The binder covers a patch of the nitrite reductase small subunit NirD where short strands and neighboring loops display tryptophans, histidines and other nonpolar and polar side chains. It is an antibody Fv, numbered sequentially along each chain. Every structure and binding effect here is a computational prediction, with no experimental measurement behind it.

Target sequence: MTVARVGDVAPGTGKAVVVGDREIALFNVDGTFYALDNTCPHQGGPLAEGWIEGTQVTCPWHAWTFKLTDGKMTLGDYASVEPFDVRVEDDQVQVSRNPRPA

Starting binder: VH: EVQLVESGGGLVQPGGSLRLSCAASGFTSKNFAMSWVRQAPGKGLEWVASIFSVGSYTDYADSVKGRFTISADTSKNTAYLQMNSLRAEDTAVYYCARLYNPEVRTYLWGQGTLVTVSS VL: DIQMTQSPSSLSASVGDRVTITCRASQDIIPLLAWYQQKPGKAPKLLIYSATSLESGVPSRFSGSGSGTDFTLTISSLQPEDFATYYCQQLYDSPYTFGQGTKVEIK

A model of the two together, with the target as the first chain:
Amino acid sequence: MTVARVGDVAPGTGKAVVVGDREIALFNVDGTFYALDNTCPHQGGPLAEGWIEGTQVTCPWHAWTFKLTDGKMTLGDYASVEPFDVRVEDDQVQVSRNPRPA
Amino acid sequence: EVQLVESGGGLVQPGGSLRLSCAASGFTSKNFAMSWVRQAPGKGLEWVASIFSVGSYTDYADSVKGRFTISADTSKNTAYLQMNSLRAEDTAVYYCARLYNPEVRTYLWGQGTLVTVSS
Amino acid sequence: DIQMTQSPSSLSASVGDRVTITCRASQDIIPLLAWYQQKPGKAPKLLIYSATSLESGVPSRFSGSGSGTDFTLTISSLQPEDFATYYCQQLYDSPYTFGQGTKVEIK
């Protein structure tokens, strides 16, 4: 499902987008796109507004950090965020409707 | 070398105001989370306030909520604590501490600045 | 609020002793717990982060264990420079509370 154009999300930034009835955090890391559920599992902080460093995002509410590649918490197996497949075709960023299987 | 330097402490009367500064140097990240932690004479450590500078999210201890305001100027790598309506029980050494990301939720501490609230 | 109960409040030990300090959280904080050392007149110094990880430059005689609600700081062989007060802090949720401290005195 197309959710943005490549230029809608500047490198090093995130943007919340809607896919069906889900809010997805879409991230541009040096031209590579990643997508996670936007809701931090701690207390619901918006991951799209988080701090990006490398392929990790830090939630702005309580600084919980997740890998963009698989949604797993960097601290260990204590929490995770559902990751989604992202594809760029032409100038369109497309996100899967269902999360990536574990 | 990474350093945090607090300033702005001093003697003030009850009901007065002070503004503390915490200047960070040697950091390469434009994003930071900062906390103020205080210690009354002979007492333990008490968290006061935190700011996550990317989204300007702030949080406060109940004892200071409504009286203290934490802020940051990311262009200067500096956090501030505006303290209004000061009370005798606010007398403490105030430390600033920086929370590192992405992998470590730990504080790098400054040297502290003393605030004395007394008639 | 998450309460952190630290024990003991103080202890005396000899150089070479194994020292253990405990912290108990009033709820599950996963391993989001730090240990600090504070000497008189100085800022706290980080020893252990994430309950078990040793901070760079901290001697290997310090170790941390635990997850969930029960956490332990261990000094395997106490040295004269380890005279200090030790604090735990939970970093799970605000207010980011500290334990009340443990004063370690060297005999």

At the outset, heavy-chain N31, F52 and V54 gather around target W51, and heavy-chain Y57 meets target W61. Light-chain I30, P31 and L32 cover target W64, M73, L75 and Y78, while light-chain Y92 and D93 engage target H42. Each design is made from and compared with the template, the best binder so far.

Problem: What happens with heavy-chain Y57H/R105G and light-chain L32F/S94A?

Solution: The design comes out far behind in the prediction, and the template stays. Heavy-chain H57 keeps target W61 and adds a hydrogen bond to target H62, while light-chain F32 additionally reaches target M73. Heavy-chain G105 and light-chain A94 make no lasting contact. The pose shifts, and these local gains do not explain the setback.

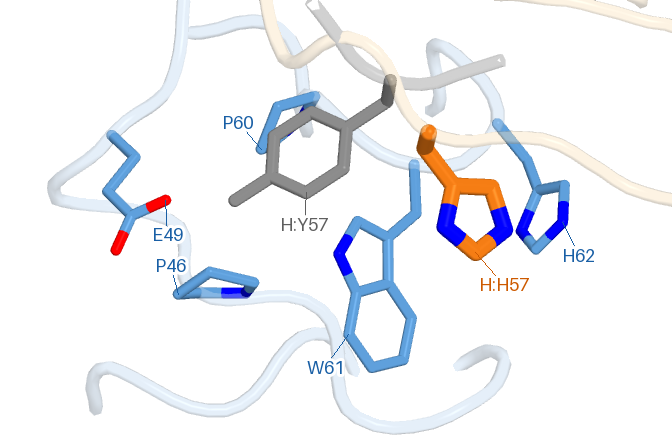
Heavy-chain Y57H near target P60, W61 and H62, with the old side chain gray, the new one orange and target residues blue. Throughout, dashed lines are the polar contacts of just the one model drawn; the text counts only contacts that most of the models share.

Problem: How does heavy-chain Y57R fare with light-chain S50Y?

Solution: The pair falls behind in the prediction. In heavy-chain CDR-H2, arginine lies against target W61 as tyrosine did. In light-chain CDR-L2, tyrosine settles against target L75, which serine only grazed. The contacts offer no clear reason for the decline.

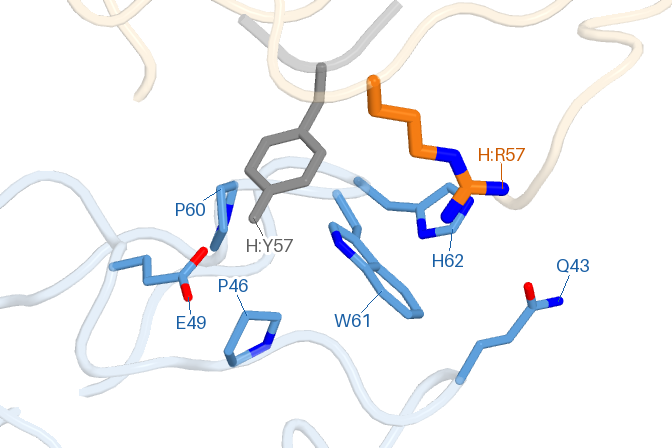
Heavy-chain Y57R beside target E49, W61 and H62.

Problem: What do heavy-chain R105M and light-chain E55Q do?

Solution: They come out about level in the prediction and are not kept. Heavy-chain M105 in CDR-H3 finds target W64, where arginine had no stable partner, and light-chain position 55 remains out of contact. Heavy-chain S29 and E103 gain hydrogen bonds to target E53 and T74, respectively, without a net benefit.

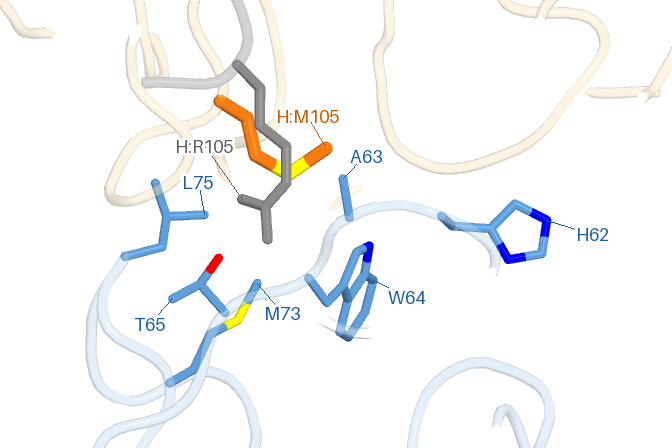
Heavy-chain R105M with target H62, A63 and W64.

Problem: Where does heavy-chain F52V/Y100T land?

Solution: It comes out ahead in the prediction and becomes the template. Heavy-chain V52 retains the contacts of phenylalanine with target W51 and P60, while position 100 has no steady partner before or after. Heavy-chain S29 and E103 gain hydrogen bonds to target E53 and T74, but these also appeared in the previous design. Compact valine may seat CDR-H2 better, though neither mutation is tested alone.

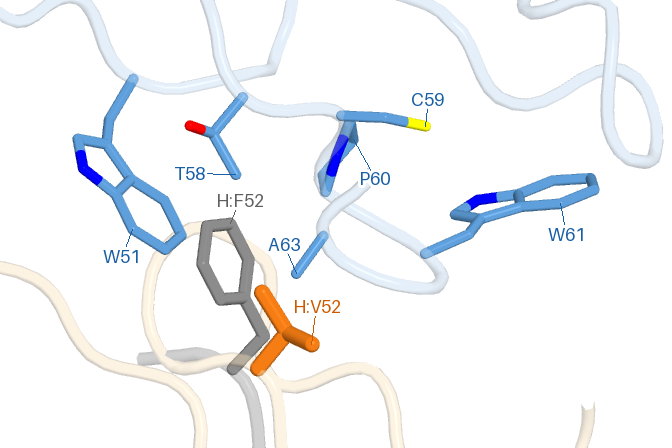
Heavy-chain F52V among target W51, P60 and W61.

Problem: What follows from heavy-chain Y57W with light-chain Y92M?

Solution: The prediction puts it behind the template. Heavy-chain W57 touches target W61 and H62, as tyrosine does in the template, so the larger ring finds no new partner. Light-chain M92 in CDR-L3 keeps target W64 and the backbone hydrogen bond to target H42, but no longer rests against that histidine. Either mutation could be responsible.

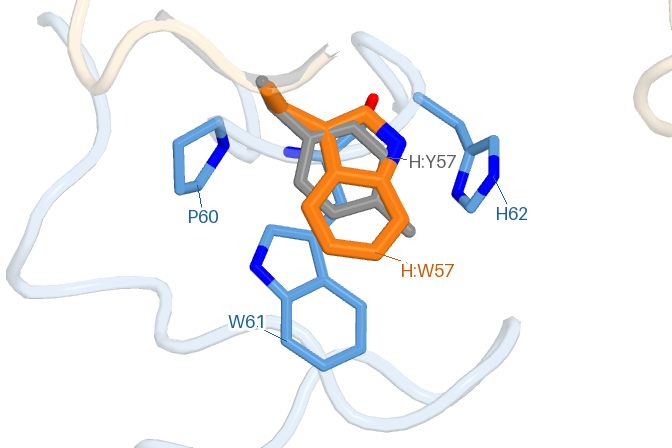
Heavy-chain Y57W next to target P60, W61 and H62.

Problem: How does heavy-chain S29D/A33S/L99G do with light-chain Y96W?

Solution: This design comes out behind in the prediction. Heavy-chain D29 loses the hydrogen bond from serine to target E53, plausibly because the acids repel. Heavy-chain S33 and G99 give up faint contacts with target A63, and heavy-chain V52 leaves target W51 and P60. Light-chain W96 makes firmer contact with target H62, apparently without compensating.

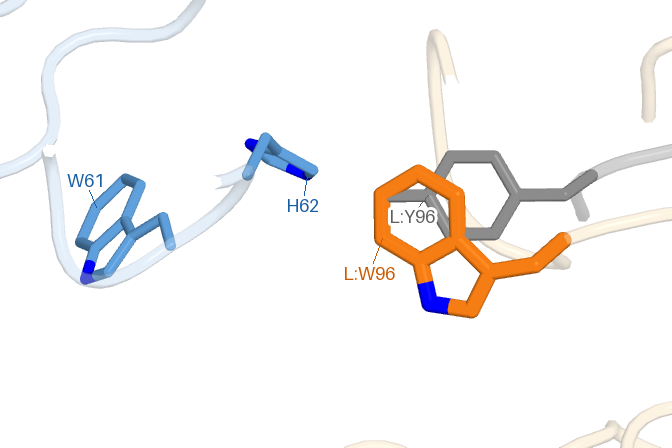
Light-chain Y96W by target W61 and H62.

Problem: What about heavy-chain F32Y/E103D/V104F with light-chain Y92G?

Solution: Together they finish far behind in the prediction. The shorter heavy-chain D103 loses target T74, including the backbone hydrogen bond. Light-chain G92 still bonds to target H42 through its backbone, but has no side chain to cover H42 or W64. Heavy-chain F104 gains target A63, and Y32 still only brushes target W51. The losses may outweigh the gain.

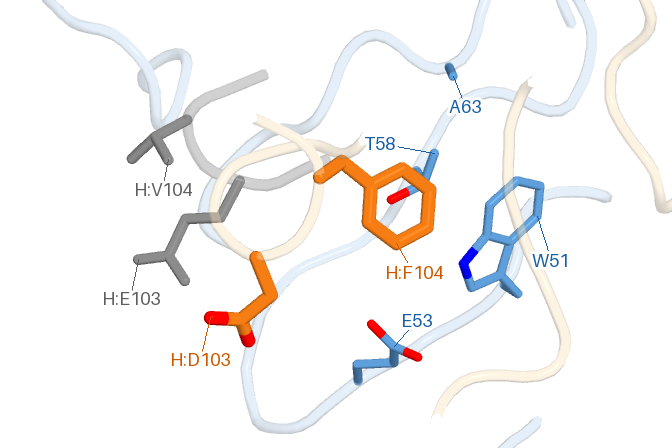
Heavy-chain E103D/V104F with target W51, T58 and A63, the old binder overlaid on the new pose.

Problem: How does light-chain Y92R/D93M compare?

Solution: It trails far behind in the prediction. Light-chain R92 keeps the backbone bond to target H42 but sheds the ring contacts with target H42 and W64. Light-chain M93 loses the hydrogen bond from aspartate to target Q43 and merely skims H42. Methionine is probably a poor match for this polar spot, though the mutations are not separated.

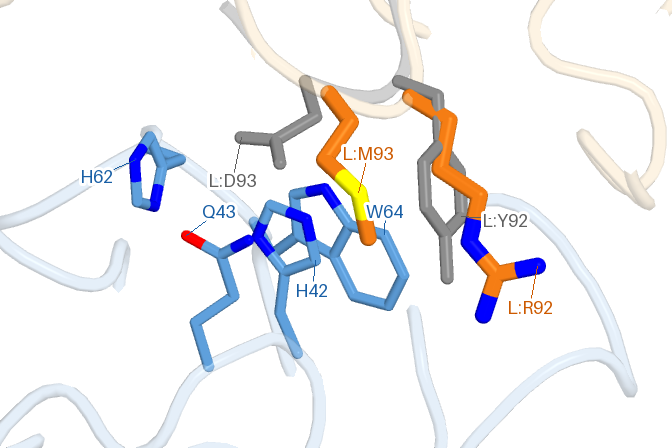
Light-chain Y92R/D93M facing target H42, Q43, H62 and W64.

Problem: What is the effect of heavy-chain N31Y/R105E?

Solution: The design slips behind in the prediction. Heavy-chain Y31 meets target W51 just as asparagine did. In this template, heavy-chain R105 hydrogen-bonds to the backbone of target H62 and A63. Glutamate loses those bonds, perhaps because it cannot donate to backbone carbonyls. Heavy-chain E103 also lets go of target T74.

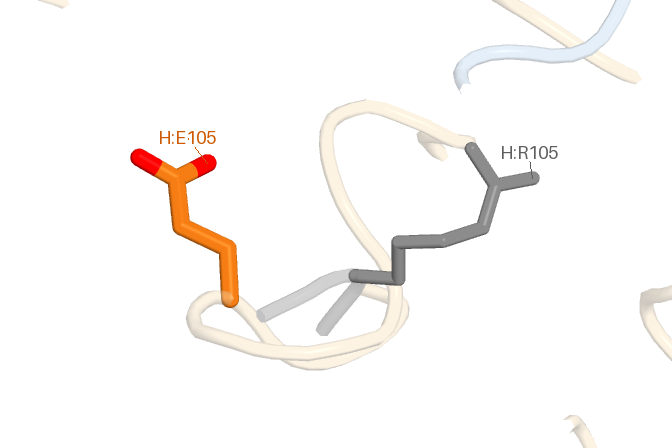
Heavy-chain R105E, the old binder overlaid on the new pose, with no target residue near enough to draw.

Problem: Where do heavy-chain F32M/P102L and light-chain P31V/D93T leave the binder?

Solution: They leave it behind the template in the prediction. Heavy-chain L102 trades the scattered light contacts of proline for firmer contact with target W51, while heavy-chain M32 stays marginal. Light-chain V31 preserves target L75 and Y78. Light-chain T93 bonds to target H62 but abandons H42 and Q43, and light-chain I30 loses target W64. Those light-chain losses could explain the result.

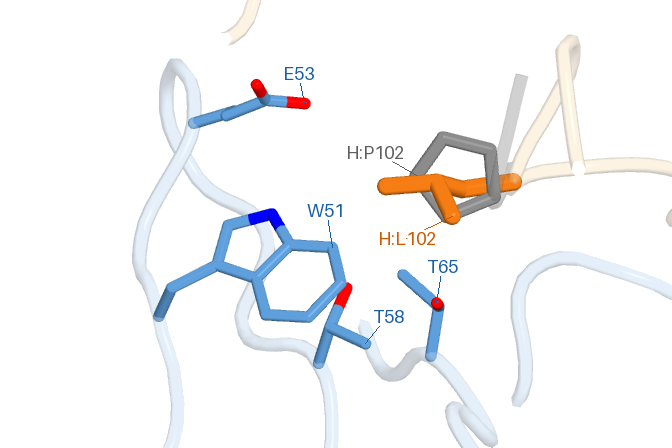
Heavy-chain P102L near target W51, T58 and T65.

Problem: What comes of heavy-chain A33M/R105Q?

Solution: In the prediction it comes out ahead, and both mutations join the template. Heavy-chain M33 in CDR-H1 lightly touches target H62 and A63, where alanine grazed W51 and A63. Heavy-chain Q105 keeps the backbone bond to target A63 and drops the one to H62. Its neutral amide can still donate a hydrogen bond, but the contacts do not explain the improvement.

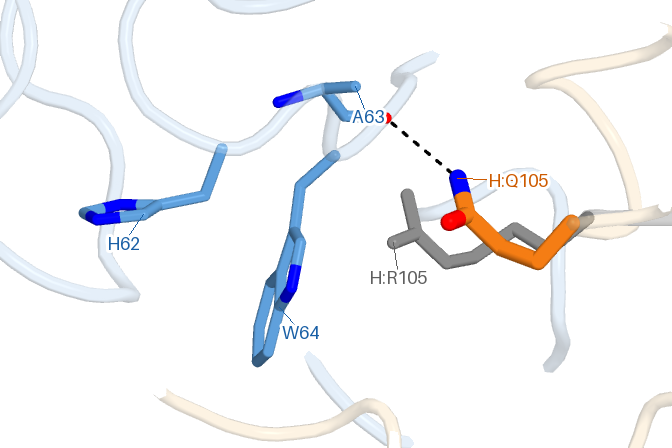
Heavy-chain R105Q alongside target H62, A63 and W64.

Problem: How do heavy-chain Y57N/V104I/Y107W and light-chain Y92Q perform?

Solution: The combination moves ahead in the prediction and is the new template. Heavy-chain N57 gives up target H62 but stays against W61 and hydrogen-bonds to its backbone, which may suit a small amide. Heavy-chain I104 still skims target L75, and W107 has no lasting contact. Light-chain Q92 keeps only the backbone bond to target H42, showing that the ring is dispensable in this combination. Light-chain D93 gains a bond to H42, and heavy-chain M33 settles onto target A63. No single mutation can be credited.

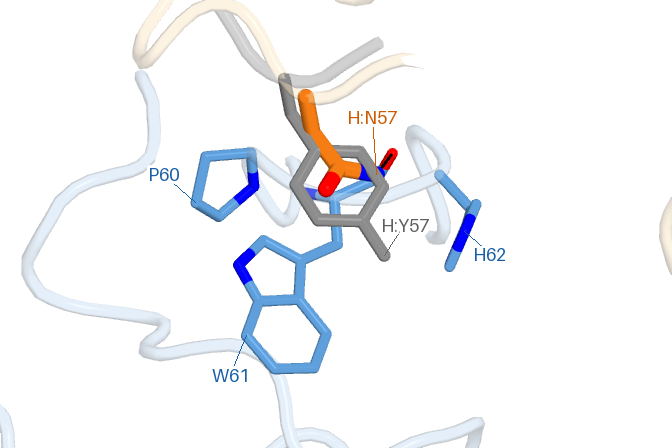
Heavy-chain Y57N with target P60, W61 and H62.

Problem: What happens when heavy-chain V52F accompanies light-chain E55Q?

Solution: The prediction places the design far behind. In the template, heavy-chain V52 nestles among target W51, P60, W61 and H62. Phenylalanine gains target T58 but loses W61 and H62, while heavy-chain V54 and M33 lose their partners. Light-chain Q55 makes no contact and was part of a level design earlier, so bulk at heavy-chain 52 is the likelier cause.

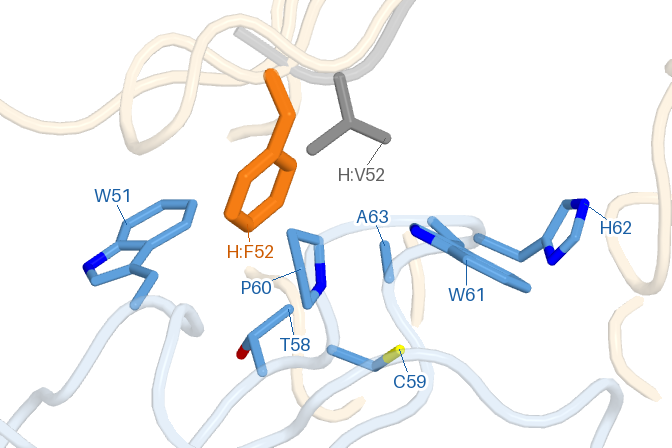
Heavy-chain V52F amid target W51, T58, P60, W61 and H62.

Problem: How does heavy-chain V52G/P102A fare?

Solution: It ends up far behind in the prediction. Heavy-chain G52 only brushes target P60 and W61, and A102 loosens the contact proline had with target T58. Heavy-chain S53 and S56 gain bonds to the target P60 backbone, but V54 loses target W51 and P60, and N57 loses its bond to target W61. Glycine probably underfills the site and may make the loop more flexible.

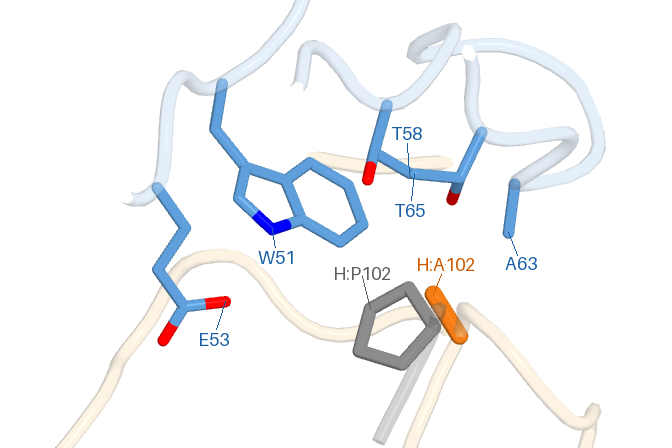
Heavy-chain P102A near target T58, A63 and T65.

Problem: What does heavy-chain M33A/V52F produce?

Solution: Restoring these starting residues puts the design far behind in the prediction. Heavy-chain A33 loses target A63. Heavy-chain F52 touches A63 instead and keeps target W61 and H62, but leaves W51 and P60. Again, the ring seems unable to reach the whole cluster that valine does.

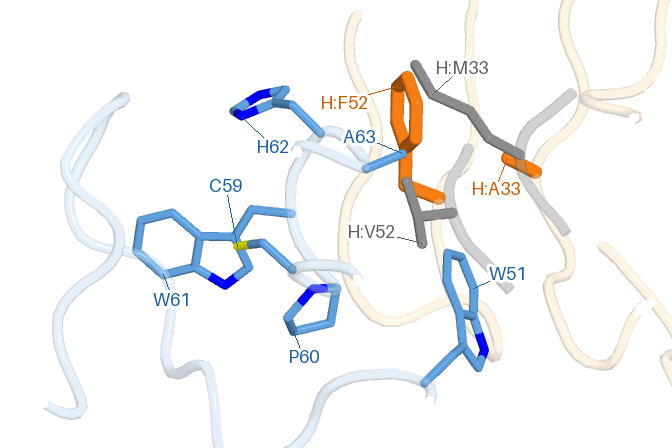
Heavy-chain M33A/V52F with target W51, P60, W61, H62 and A63.

Problem: How does heavy-chain V52L/N57W turn out?

Solution: This pair comes out far behind in the prediction. Heavy-chain L52 holds target W51 and P60 but loses W61 and H62. Heavy-chain W57 keeps the backbone bond to target W61 and adds P60, so that bond alone does not ensure a good result. Heavy-chain M33 loses target A63, and D59 its bond to target H62. The added bulk may crowd CDR-H2.

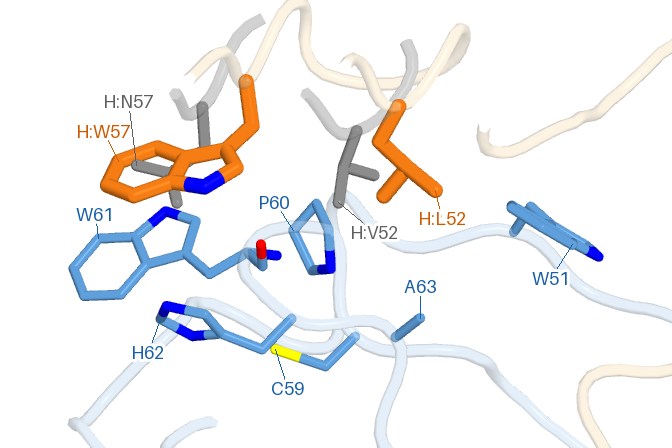
Heavy-chain V52L/N57W beside target W51, P60, W61 and H62.

Problem: What results from heavy-chain N31R/I104Y?

Solution: The design lands far behind in the prediction. Heavy-chain R31 keeps the contact with target W51, Y104 loses a faint touch on target L75, and heavy-chain V54 leaves target P60. These modest changes do not account for so large a decline.

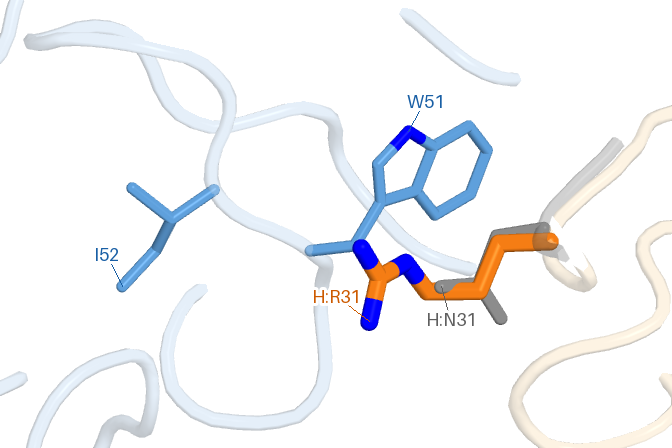
Heavy-chain N31R next to target W51 and I52.

The best design carries heavy-chain A33M/F52V/Y57N/Y100T/V104I/R105Q/Y107W and light-chain Y92Q. It comes out far ahead of the starting binder in the prediction, with a confidently modelled interface.

Final binder: VH: EVQLVESGGGLVQPGGSLRLSCAASGFTSKNFMMSWVRQAPGKGLEWVASIVSVGSNTDYADSVKGRFTISADTSKNTAYLQMNSLRAEDTAVYYCARLTNPEIQTWLWGQGTLVTVSS VL: DIQMTQSPSSLSASVGDRVTITCRASQDIIPLLAWYQQKPGKAPKLLIYSATSLESGVPSRFSGSGSGTDFTLTISSLQPEDFATYYCQQLQDSPYTFGQGTKVEIK

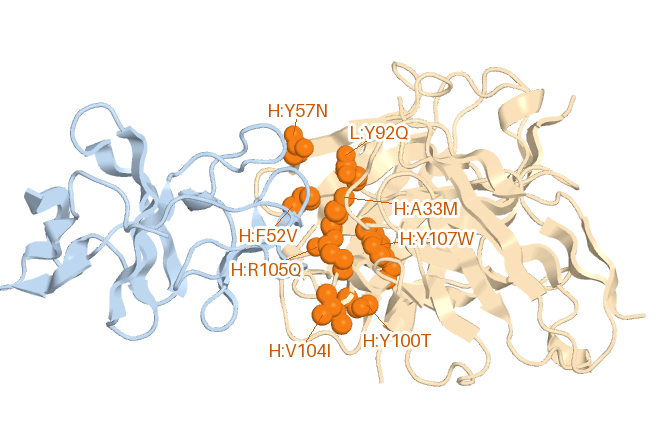
The whole final complex, with the target pale blue, the binder pale orange and side chains that differ from the start as orange spheres.

For this target, the predictions favor a compact nonpolar side chain at heavy-chain 52, with valine fitting among target W51, P60, W61 and H62, supported by heavy-chain N31 and V54. They favor amides at heavy-chain 57 and 105 that bond to the backbone of target W61 and A63, and methionine at heavy-chain 33 against A63. Heavy-chain D59, P102 and E103 hold target H62, T58 and T74, respectively.

The favored light chain keeps nonpolar I30, P31 and L32 over target W64, M73, L75 and Y78. It meets target H42 through the backbone of Q92 and through D93.

The predictions disfavor designs with larger residues or glycine at heavy-chain 52, tryptophan at 57, aromatics at 104, glutamate or glycine at 105, or replacement of light-chain D93. Because the mutations came in groups, these preferences are inferences, and added contacts alone do not guarantee better predicted binding.